# Designing an antibody Fv against a Caudoviricetes helix-turn-helix DNA binding domain protein

Target sequence: MSDIYVKPRTASVTLRCDKCGTGWESDLYRPERWGDEVKAAQPAFDAGWTLYVAARGRRVYCPHHRPTVPMRLLHGTPNRG

Starting Fv, with VH and VL each numbered sequentially: VH: QVQLVQSGAEVKKPGSSVKVSCKASGGISSDGITSWVRQAPGQGLEWMGWIIPLINFENYAQKFQGRVIITADESSNTAYMELNSLKSEDTAVYYCAKIDERKNISYLQSLPVELDIWGQGTMVTVSS VL: DIVLTQTPLSLPVSLGDQASISCRSSQSLLLDDGNNSLHWYLQKPGQSPKLLIYKASNRASGVPDRFSGSGSGTDFTLKISRVEAEDLGVYFCSQASLALPMTFGAGTKLELK

Folding the sequences together gives this model.
């Protein structure tokens, strides 16, 4: 019997493309360490989503978009081939 | 107990290399952000670079580009900093430092990187 | 690279004094998420640096409330309301975010008169 009455914390990751506003949301997961967020979002990055960083912010792009200026890729593969 | 434990002091000749280890324990891991910072005697702090092994991301200070290699071994929970072609001006204490990943820090949302956990430092002396 | 200018470089005090240390950045440190990527560290003699204040104004765990950070953009201040002996050492401001090379101010030595 596992009826200990402390509900585990669950979360989801949401991404929104900075070009077109298209959204993506992960399955629920338990955020026990900060790397768990990356794992929960991995299906989006496998599907072609990308995350970039610049001096003052981050930018997220869906599979159909990329930055129009040079930015440092933080996660994802811009050419999924 | 959360801590970073670094390898012991080293005395090196010019032209050689040094590799300093940084073992994480107490609920933090080497697959998060690990930064390396050095301090020459009587001087301020100088950032060398960092890696995020989880996402294969690395960033080196331009001054050290080509001479420094920062790596991590997840099986031993240890990060390494290797500095090649040593010169006398590389004499310094070398620190590893990490964010406290046990805090609810969102990798995808957060941009500031505060170094909450520091190793004890490794003195590297390059000279005769 | 972002240059951080600390003033003063040496700050002689008596115990119980209020102390104030300035850090000025060559560029705004205010990020799009509303956080400032400005942090403060204390290095006591013979020790590693220790995080005091992160994101301009947040006290790190275990840091007494006599320490406070303020400011935004380019001008930041660390204040100590009543200096104690364990507060002596060198204070560094630092800017650090994922995209840019991390940089440090030159340090402010807090020392007894």
């Amino acid at each position: 019997m596992s009826d200990i009455y402390v509900k585990p914390r669950t979360a989801s990751v949401t991404l929104r493309c900075d070009k077109c506003g298209t959204g993506w949301e992960s399955d629920l997961y338990r955020p026990e360490r900060w790397g768990d967020e990356v794992k929960a979002a991995q299906p989006a990055f496998d599907a072609g989503w990308t995350l970039y960083v610049a001096a003052r912010g981050r930018r997220v792009y869906c599979p159909h978009h990329r930055p129009t200026v040079p930015m440092r890729l933080l996660h994802g593969t811009p050419n999924r081939g | 107990q959360v801590q970073l434990v670094q390898s012991g002091a080293e005395v090196k000749k010019p032209g050689s290399s040094v590799k300093v280890s940084c073992k994480a324990s107490g609920g933090i891991s080497s697959d998060g952000i690990t930064s390396w910072v050095r301090q020459a005697p009587g001087q301020g702090l100088e950032w060398m670079g960092w890696i995020i092994p989880l996402i294969n991301f690395e960033n080196y200070a331009q001054k050290f580009q080509g001479r420094v290699i920062i790596t991590a071994d997840e099986s031993s929970n240890t990060a390494y900093m290797e500095l090649n072609s040593l010169k006398s001006e590389d004499t310094a204490v070398y620190y590893c430092a990490k964010i406290d990943e046990r805090k609810n820090i969102s990798y995808l949302q957060s941009l500031p990187v505060e170094l909450d956990i520091w190793g004890q430092g490794t003195m590297v002396t390059v000279s005769s | 690279d972002i240059v951080l200018t600390q003033t003063p470089l040496s700050l002689p005090v008596s115990l119980g004094d209020q102390a104030s240390i300035s850090c000025r950045s060559s560029q705004s440190l205010l990020l799009d998420d509303g956080n400032n990527s400005l942090h403060w560290y204390l290095q006591k003699p013979g020790q590693s640096p220790k995080l005091l204040i992160y994101k301009a104004s947040n006290r790190a765990s275990g840091v007494p409330d006599r320490f406070s950070g303020s400011g935004s953009g380019t001008d930041f201040t660390l204040k100590i309301s009543r200096v104690e002996a364990e507060d002596l050492g060198v204070y560094f401001c630092s800017q650090a975010s994922l995209a840019l090379p991390m940089t440090f101010g030159a340090g402010t030595k807090l020392e007894l008169k």

Every structure and binding outcome here is a computational prediction, not an assay result.

## VH CDR-H2 and the CDR3 loops

Q: Would ordering VH Phe57→Leu with VH Ser106→Asn give me a better binder than the starting design?

A: No, the prediction is a roughly equivalent binder. VH Phe57 rests against target Arg72 and Leu74, whereas leucine only grazes Leu74. Asparagine gives up the serine's hydrogen bond to target Glu37. New contacts may compensate, as VH Trp50 meets target Arg72 and VH Tyr107 hydrogen-bonds to target His75. The starting design remains the template, the best design so far, on which the next step builds.

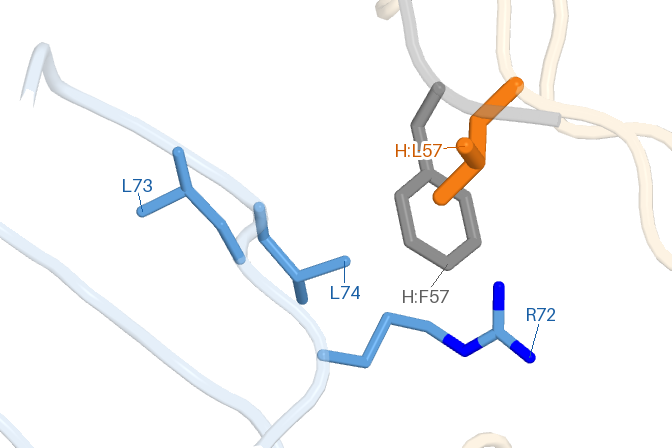
VH Phe57→Leu, with the old side chain gray, the new one orange, and target Arg72, Leu73 and Leu74 blue. These views use one predicted model apiece and draw its polar contacts as dashes; some don't hold up in repeat predictions, and the text doesn't count them.

Q: For binding to the target, is VH Ile55→Phe with VL Leu100→Phe an upgrade or a downgrade?

A: A predicted upgrade, and both substitutions enter the template. The contacts do not explain it. VH Ile55 lies against target Leu74 and His75, but in the shifted pose its replacement only brushes target Val38. VL position 100 loses its faint touch on target Ala55. Neither substitution can be credited alone.

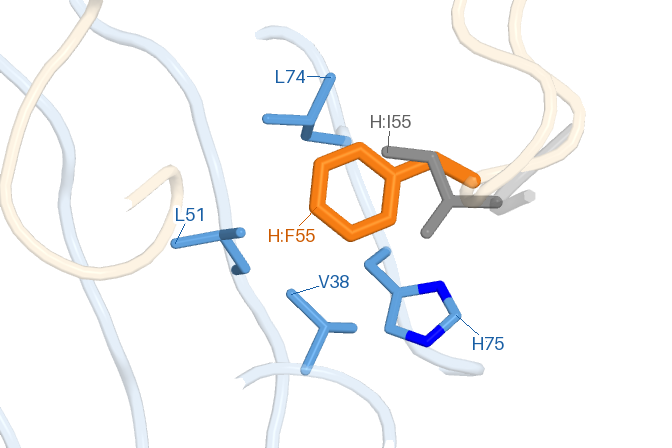
VH Ile55→Phe beside target Val38, Leu51, Leu74 and His75.

## VH CDR-H3 and neighbouring loops

Q: Tell me plainly, does VH Leu111→Ile with VL Asp32→Trp help or harm binding?

A: It harms predicted binding. Neither original residue holds a steady contact in this template. The isoleucine reaches the target only lightly, while the tryptophan covers target Arg56 through Arg59 and forms a backbone hydrogen bond with Arg56. These gains leave the decline unexplained, though removing a negative charge near several arginines may contribute. The template stands.

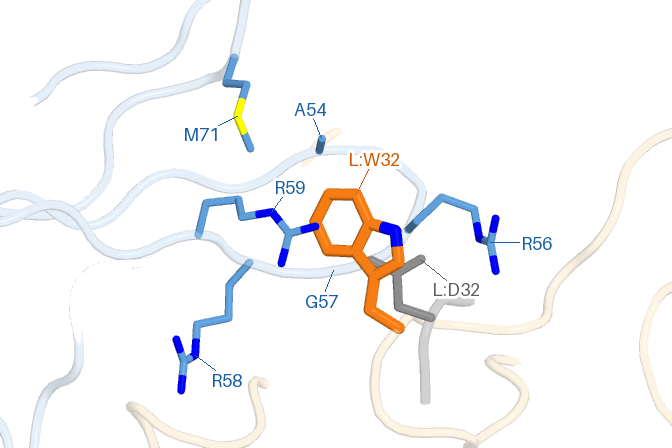
VL Asp32→Trp beside target Arg56, Gly57, Arg58 and Arg59.

Q: Does VH Tyr107→Leu reduce how well the binder holds onto the target?

A: No, the modelled hold becomes firmer, and leucine joins the template. The tyrosine only skims target Val38. With the pose shifted, leucine sits against target Trp34 and its backbone hydrogen-bonds to target Glu37. VH Leu54 and Ile99 also reach Trp34, suggesting that a smaller nonpolar side chain lets the loops gather around that indole ring.

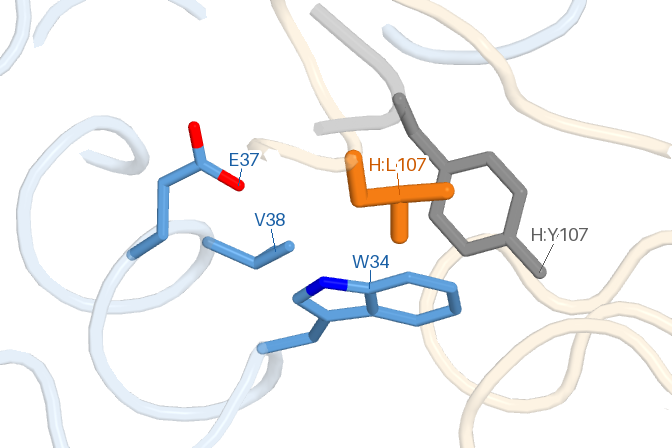
VH Tyr107→Leu with target Trp34, Glu37 and Val38.

Q: In your view, does VH Asn104→Gln with VL Leu30→Pro make the binder stick better?

A: No, predicted binding is far worse, so neither is kept. VH position 104 loses a slight contact with target Arg9, while VL position 30 grazes target Arg56 either way. The larger changes lie elsewhere: the pose shifts, target Arg33 loses its hydrogen bond from VH Ser29 and salt bridge from VH Asp31, and the VH Ile105 backbone releases target Trp34. Proline may distort its loop, but this step cannot separate the two substitutions.

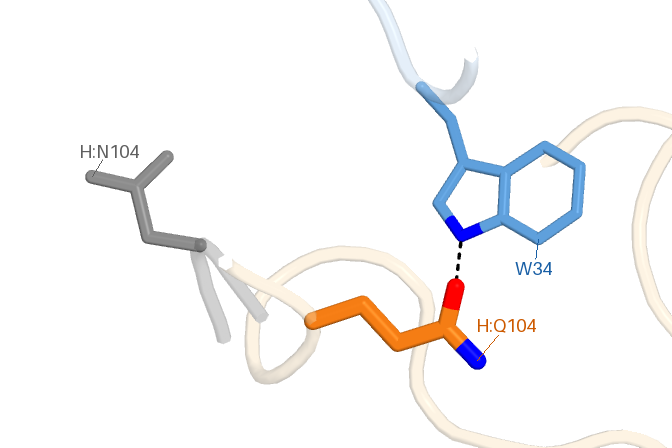
VH Asn104→Gln near target Trp34, with the old binder laid onto the new pose.

Q: Can VH Phe55→Leu with VH Gln109→Phe be regarded as beneficial for engaging the target?

A: No, the pair is predicted to be detrimental and is dropped. In the current template, VH Phe55 lies against target Leu51, Leu74 and His75, and leucine trades Leu51 for Val38. VH Gln109 hydrogen-bonds to target Arg58 and the backbone of target Thr14. Phenylalanine has no polar side-chain group and makes only glancing contacts there, so it may suit this polar patch poorly.

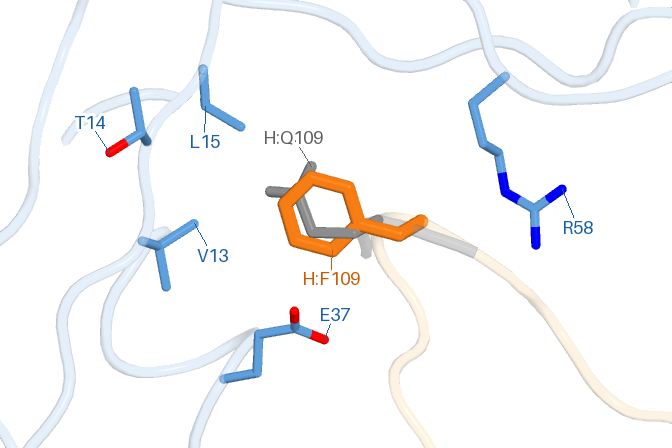
VH Gln109→Phe beside target Thr14, Glu37 and Arg58.

Q: Would ordering VH Glu101→Ser give me a better binder than I have now?

A: No, a worse binder is expected, and glutamate stays. Both residues contact target Trp34, but with serine VH Leu54 leaves that residue and VH Gln109 loses hydrogen bonds to target Thr14 and Arg58. The longer acidic side chain may help keep the surrounding loops in position.

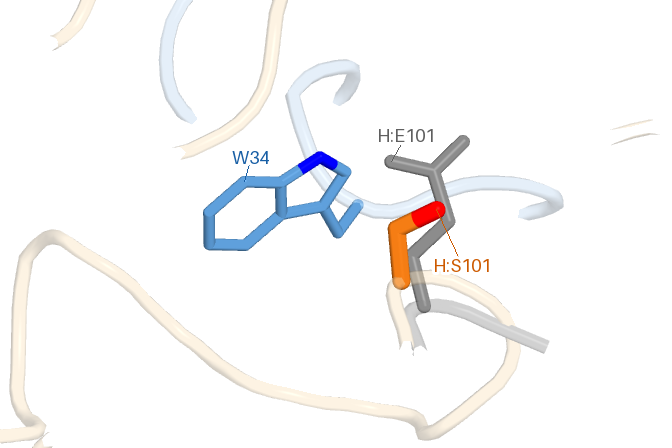
VH Glu101→Ser near target Trp34, with the old binder laid onto the new pose.

Q: For binding, is the VL Ala99→Gln variant an upgrade or a downgrade?

A: A computed downgrade, leaving the template unchanged. Alanine fits against target Val53 and Ala54, while glutamine moves along to Ala54 and Ala55. As the pose shifts, VH Phe55 loses target Leu51 and VH Leu111 loses target Leu74. This nonpolar stretch probably accommodates a methyl group more easily than a long polar side chain.

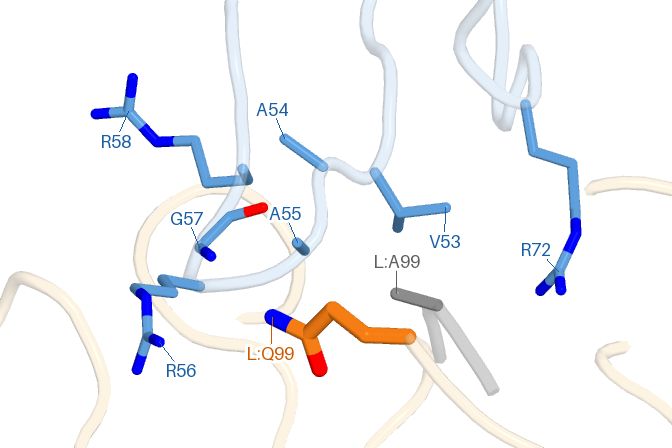
VL Ala99→Gln alongside target Val53, Ala54 and Ala55.

Q: Plainly put, does VH Phe55→Ser with VH Ile105→Tyr help or harm binding?

A: It harms binding in the model, and neither is carried forward. Serine loses target Leu51 and scarcely reaches Leu74 and His75, presumably being too small and polar to cover them. At VH position 105, a backbone hydrogen bond to target Trp34 gives way to packing against it. Either change could contribute.

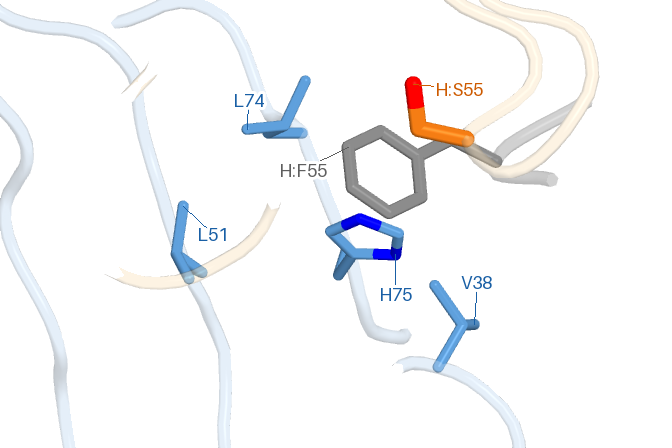
VH Phe55→Ser facing target Val38, Leu51, Leu74 and His75.

Q: May I ask whether VH Ser106→Ala with VH Leu107→Trp reduces the binder's hold?

A: Yes, the predicted hold is reduced, so the template stays. Alanine lacks the hydroxyl with which serine can bond to target Glu37. Tryptophan loses the leucine's contact with target Trp34 and its backbone bond to Glu37, and the binder adopts a different pose. Like the earlier tyrosine, it merely brushes target Val38, which suggests that large aromatics fit poorly here.

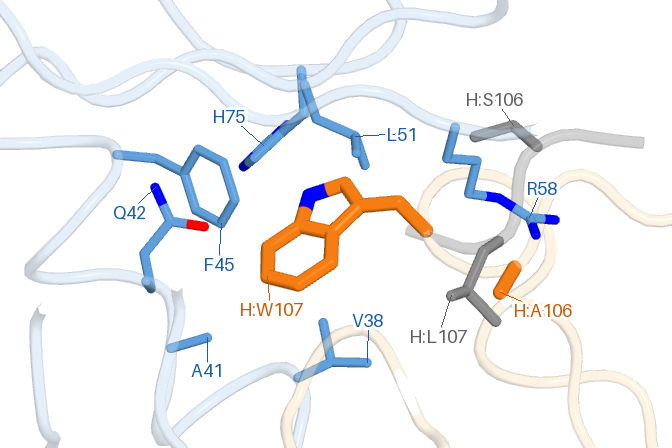
VH Leu107→Trp and Ser106→Ala near target Val38, Ala41 and Phe45, with the old binder laid onto the new pose.

Q: Does VH Ile99→Leu with VL Leu31→Ile make the binder stick better to the target?

A: No, computed binding gets worse, and both are set aside. VL position 31 keeps its contact with target Arg56, but VH position 99 loses target Trp34. The pose shifts, and the bonds from VH Ser29 and Asp31 to target Arg33 disappear. Leucine and isoleucine differ only in branching, so shape appears to matter at one or both positions.

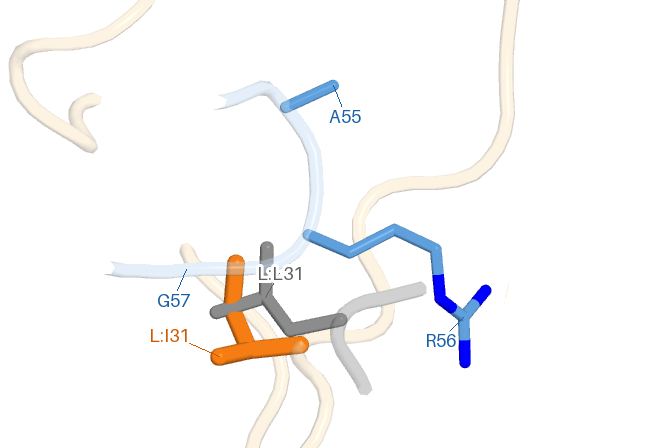
VL Leu31→Ile beside target Ala55, Arg56 and Gly57.

Q: Can VH Phe57→Leu with VH Asn104→His be considered beneficial for engagement?

A: Yes, the pair is predicted to be beneficial and enters the template. VH Leu57 keeps target Leu74 but gives up Arg72. Histidine lightly touches target Tyr5 and Lys7 instead of Arg9. Nearby, VH Arg102 gains contact with target Ile4 and a backbone hydrogen bond to Tyr5, which VH Ile105 also meets. This reach toward the target's N-terminus may outweigh contacts lost at its Trp34 and Phe45. The same leucine appeared in the neutral first step, which points toward histidine without isolating it.

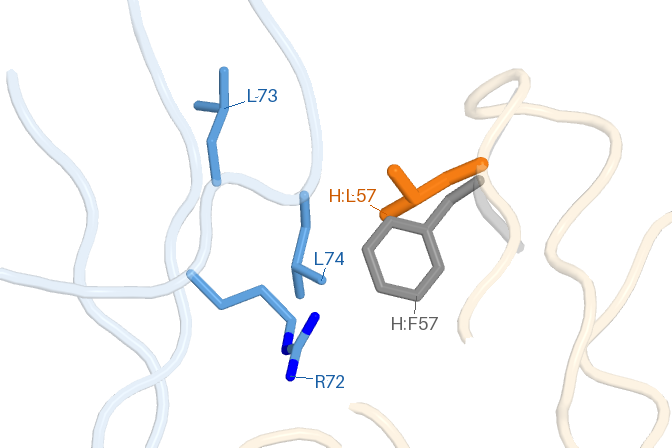
VH Phe57→Leu next to target Arg72, Leu73 and Leu74.

## Around target Arg56 and Arg58

Q: Would ordering VH Gln109→Tyr with VL Ser97→Glu give me a better binder?

A: No, the prediction is a far worse binder, and the template stands. Tyrosine abandons the glutamine's hydrogen bonds to target Thr14 and Arg58 and leans on target Val60. VL Glu97 forms a salt bridge with target Arg58, where serine had no steady contact. That bridge apparently cannot rescue a design in which VH Phe55 also loses target Leu51 and VH Arg102 loses its packing and backbone bond at target Ile4 and Tyr5.

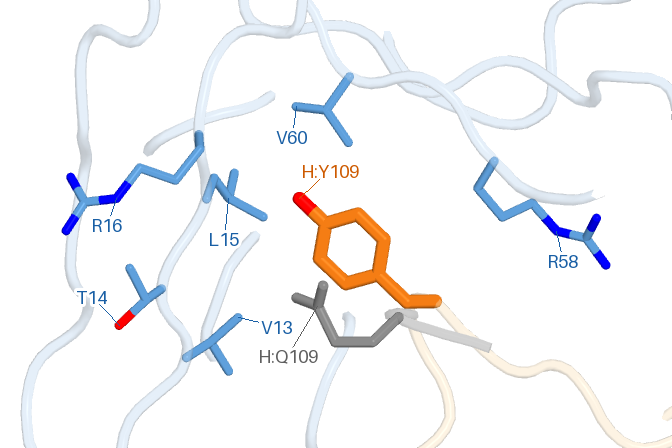
VH Gln109→Tyr among target Thr14, Arg58 and Val60.

Q: Is VH Gln109→His with VL Ser61→Arg an upgrade or a downgrade for binding?

A: A modelled upgrade, and both join the template. Histidine also gives up the glutamine's hydrogen bonds, only grazing target Glu37 and Arg58, so those bonds are not essential. VL Ser61 lightly touches target Asp3, and arginine brushes both Met1 and Asp3, perhaps adding some charge attraction. The benefit could be indirect: VH His104 gains packing and a backbone hydrogen bond at target Trp34, and VH Leu108 regains target Phe45.

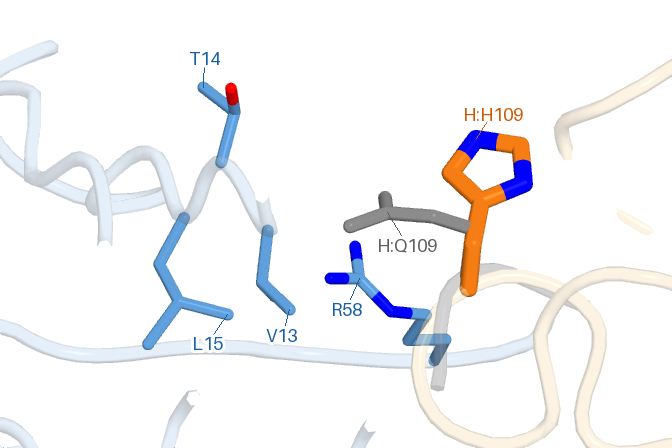
VH Gln109→His near target Val13, Thr14, Leu15 and Arg58.

Q: Tell me plainly, does VL Leu31→Phe with VL Phe100→Leu help or harm?

A: Neither, really, according to the prediction, so the template is retained. VL Phe31 keeps target Arg56 and adds Gly57. Meanwhile, leucine at VL position 100 loosens the contact with target Ala55, and VL Leu98 loses target Val53. Small gains and losses may cancel.

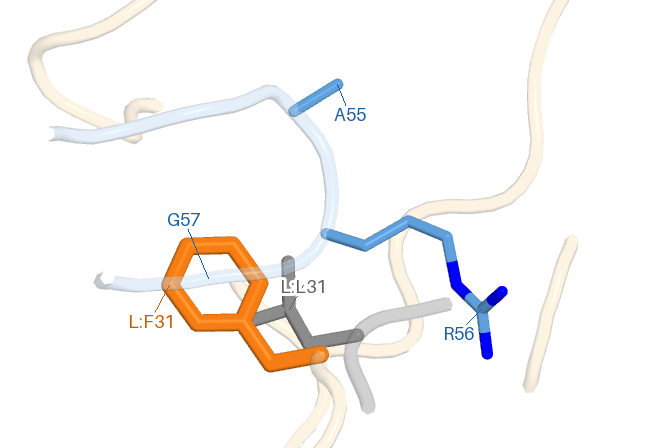
VL Leu31→Phe beside target Ala55, Arg56 and Gly57.

## Around target Arg33 and Trp34

Q: Does VH Glu101→Ile with VH His104→Val reduce how well the binder holds on?

A: Yes, the predicted hold is greatly reduced, and neither is kept. Both positions still lie against target Trp34, but valine lacks the backbone hydrogen bond that histidine made to it. VH Leu54 also leaves Trp34, and VH Asp31 loses its salt bridge to target Arg33. Nonpolar contact alone seems insufficient for this part of the loop.

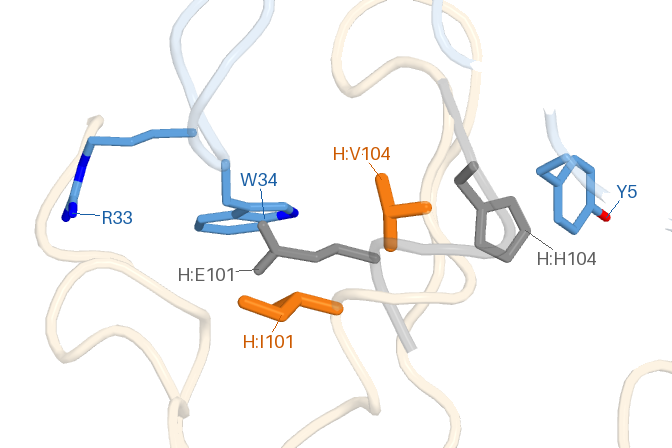
VH His104→Val and Glu101→Ile with target Tyr5, Arg33 and Trp34.

Q: I would appreciate your view: does VH Glu101→Asp with VH Arg102→His make the binder stick better?

A: No, binding is expected to worsen, so the template is unchanged. Aspartate preserves the charge and the contact with target Trp34, while histidine loses the arginine's faint contacts with target Asp3 and Tyr5. VH His104 comes away from Trp34, and VH Asp31 switches its salt bridge from target Arg33 to Lys39. Glutamate's length may matter, although the second substitution clouds that inference.

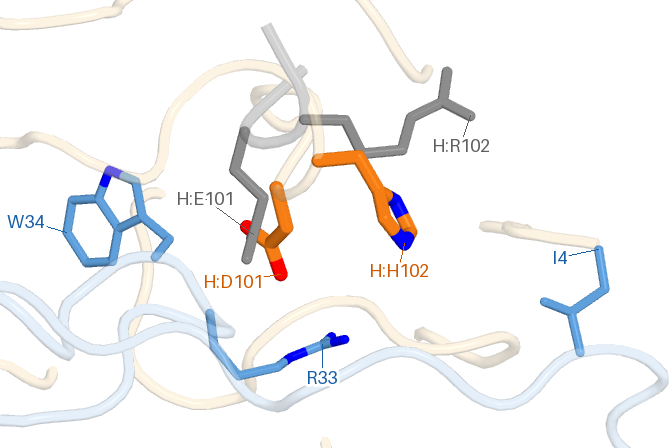
VH Glu101→Asp and Arg102→His near target Ile4, Arg33 and Trp34.

## The whole interface

The best design overall is predicted to bind far better than the start. It carries VH Ile55→Phe, Phe57→Leu, Asn104→His, Tyr107→Leu and Gln109→His, with VL Ser61→Arg and Leu100→Phe, and its interface is modelled with confidence.

Final sequence: VH: QVQLVQSGAEVKKPGSSVKVSCKASGGISSDGITSWVRQAPGQGLEWMGWIIPLFNLENYAQKFQGRVIITADESSNTAYMELNSLKSEDTAVYYCAKIDERKHISLLHSLPVELDIWGQGTMVTVSS VL: DIVLTQTPLSLPVSLGDQASISCRSSQSLLLDDGNNSLHWYLQKPGQSPKLLIYKASNRARGVPDRFSGSGSGTDFTLKISRVEAEDLGVYFCSQASLAFPMTFGAGTKLELK

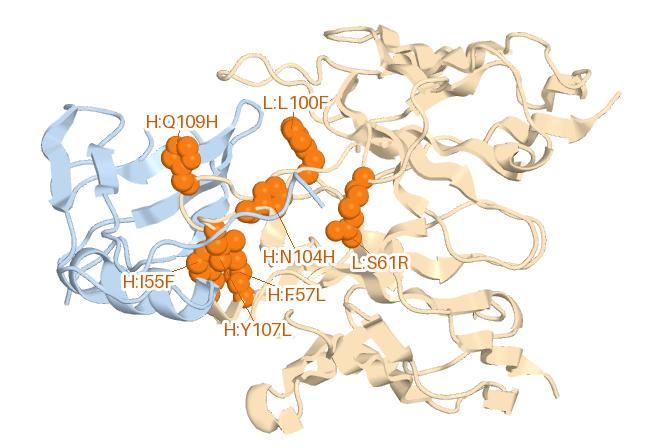
The final complex, with the target pale blue, the binder pale orange and side chains that differ from the start as orange spheres.

The predictions favor a binder that surrounds target Trp34, here with VH Leu54, Ile99, Glu101, His104, Leu107 and Pro112. Single substitutions support leucine over tyrosine at VH 107 and glutamate over serine at VH 101. Polar contacts border this cluster. VH Ser106 and the backbones of VH Leu107 and Leu108 bond to target Glu37, and VH Asp31 and Glu74 pair with target Arg33. Every step that loses the Asp31 bridge fares worse.

On the target's strands, the predictions favor nonpolar side chains of fitting size: VH Phe55 over target Leu51, Leu74 and His75, VH Leu111 and VL Leu98 over target Val53 and Leu74, and a small VL Ala99 beside target Ala54. Acidic VL Asp32 complements target Arg56 and Arg59. At VH 109, designs with histidine or glutamine fare better than those with phenylalanine or tyrosine, though each change came with a partner.

The predictions disfavor large aromatics at VH 107, replacements for VH Glu101, smaller residues at VH 55 and glutamine at VL 99, with paired steps giving the less certain lessons. A new local contact is no guarantee of better predicted binding, so judge each substitution by what happens across the whole interface.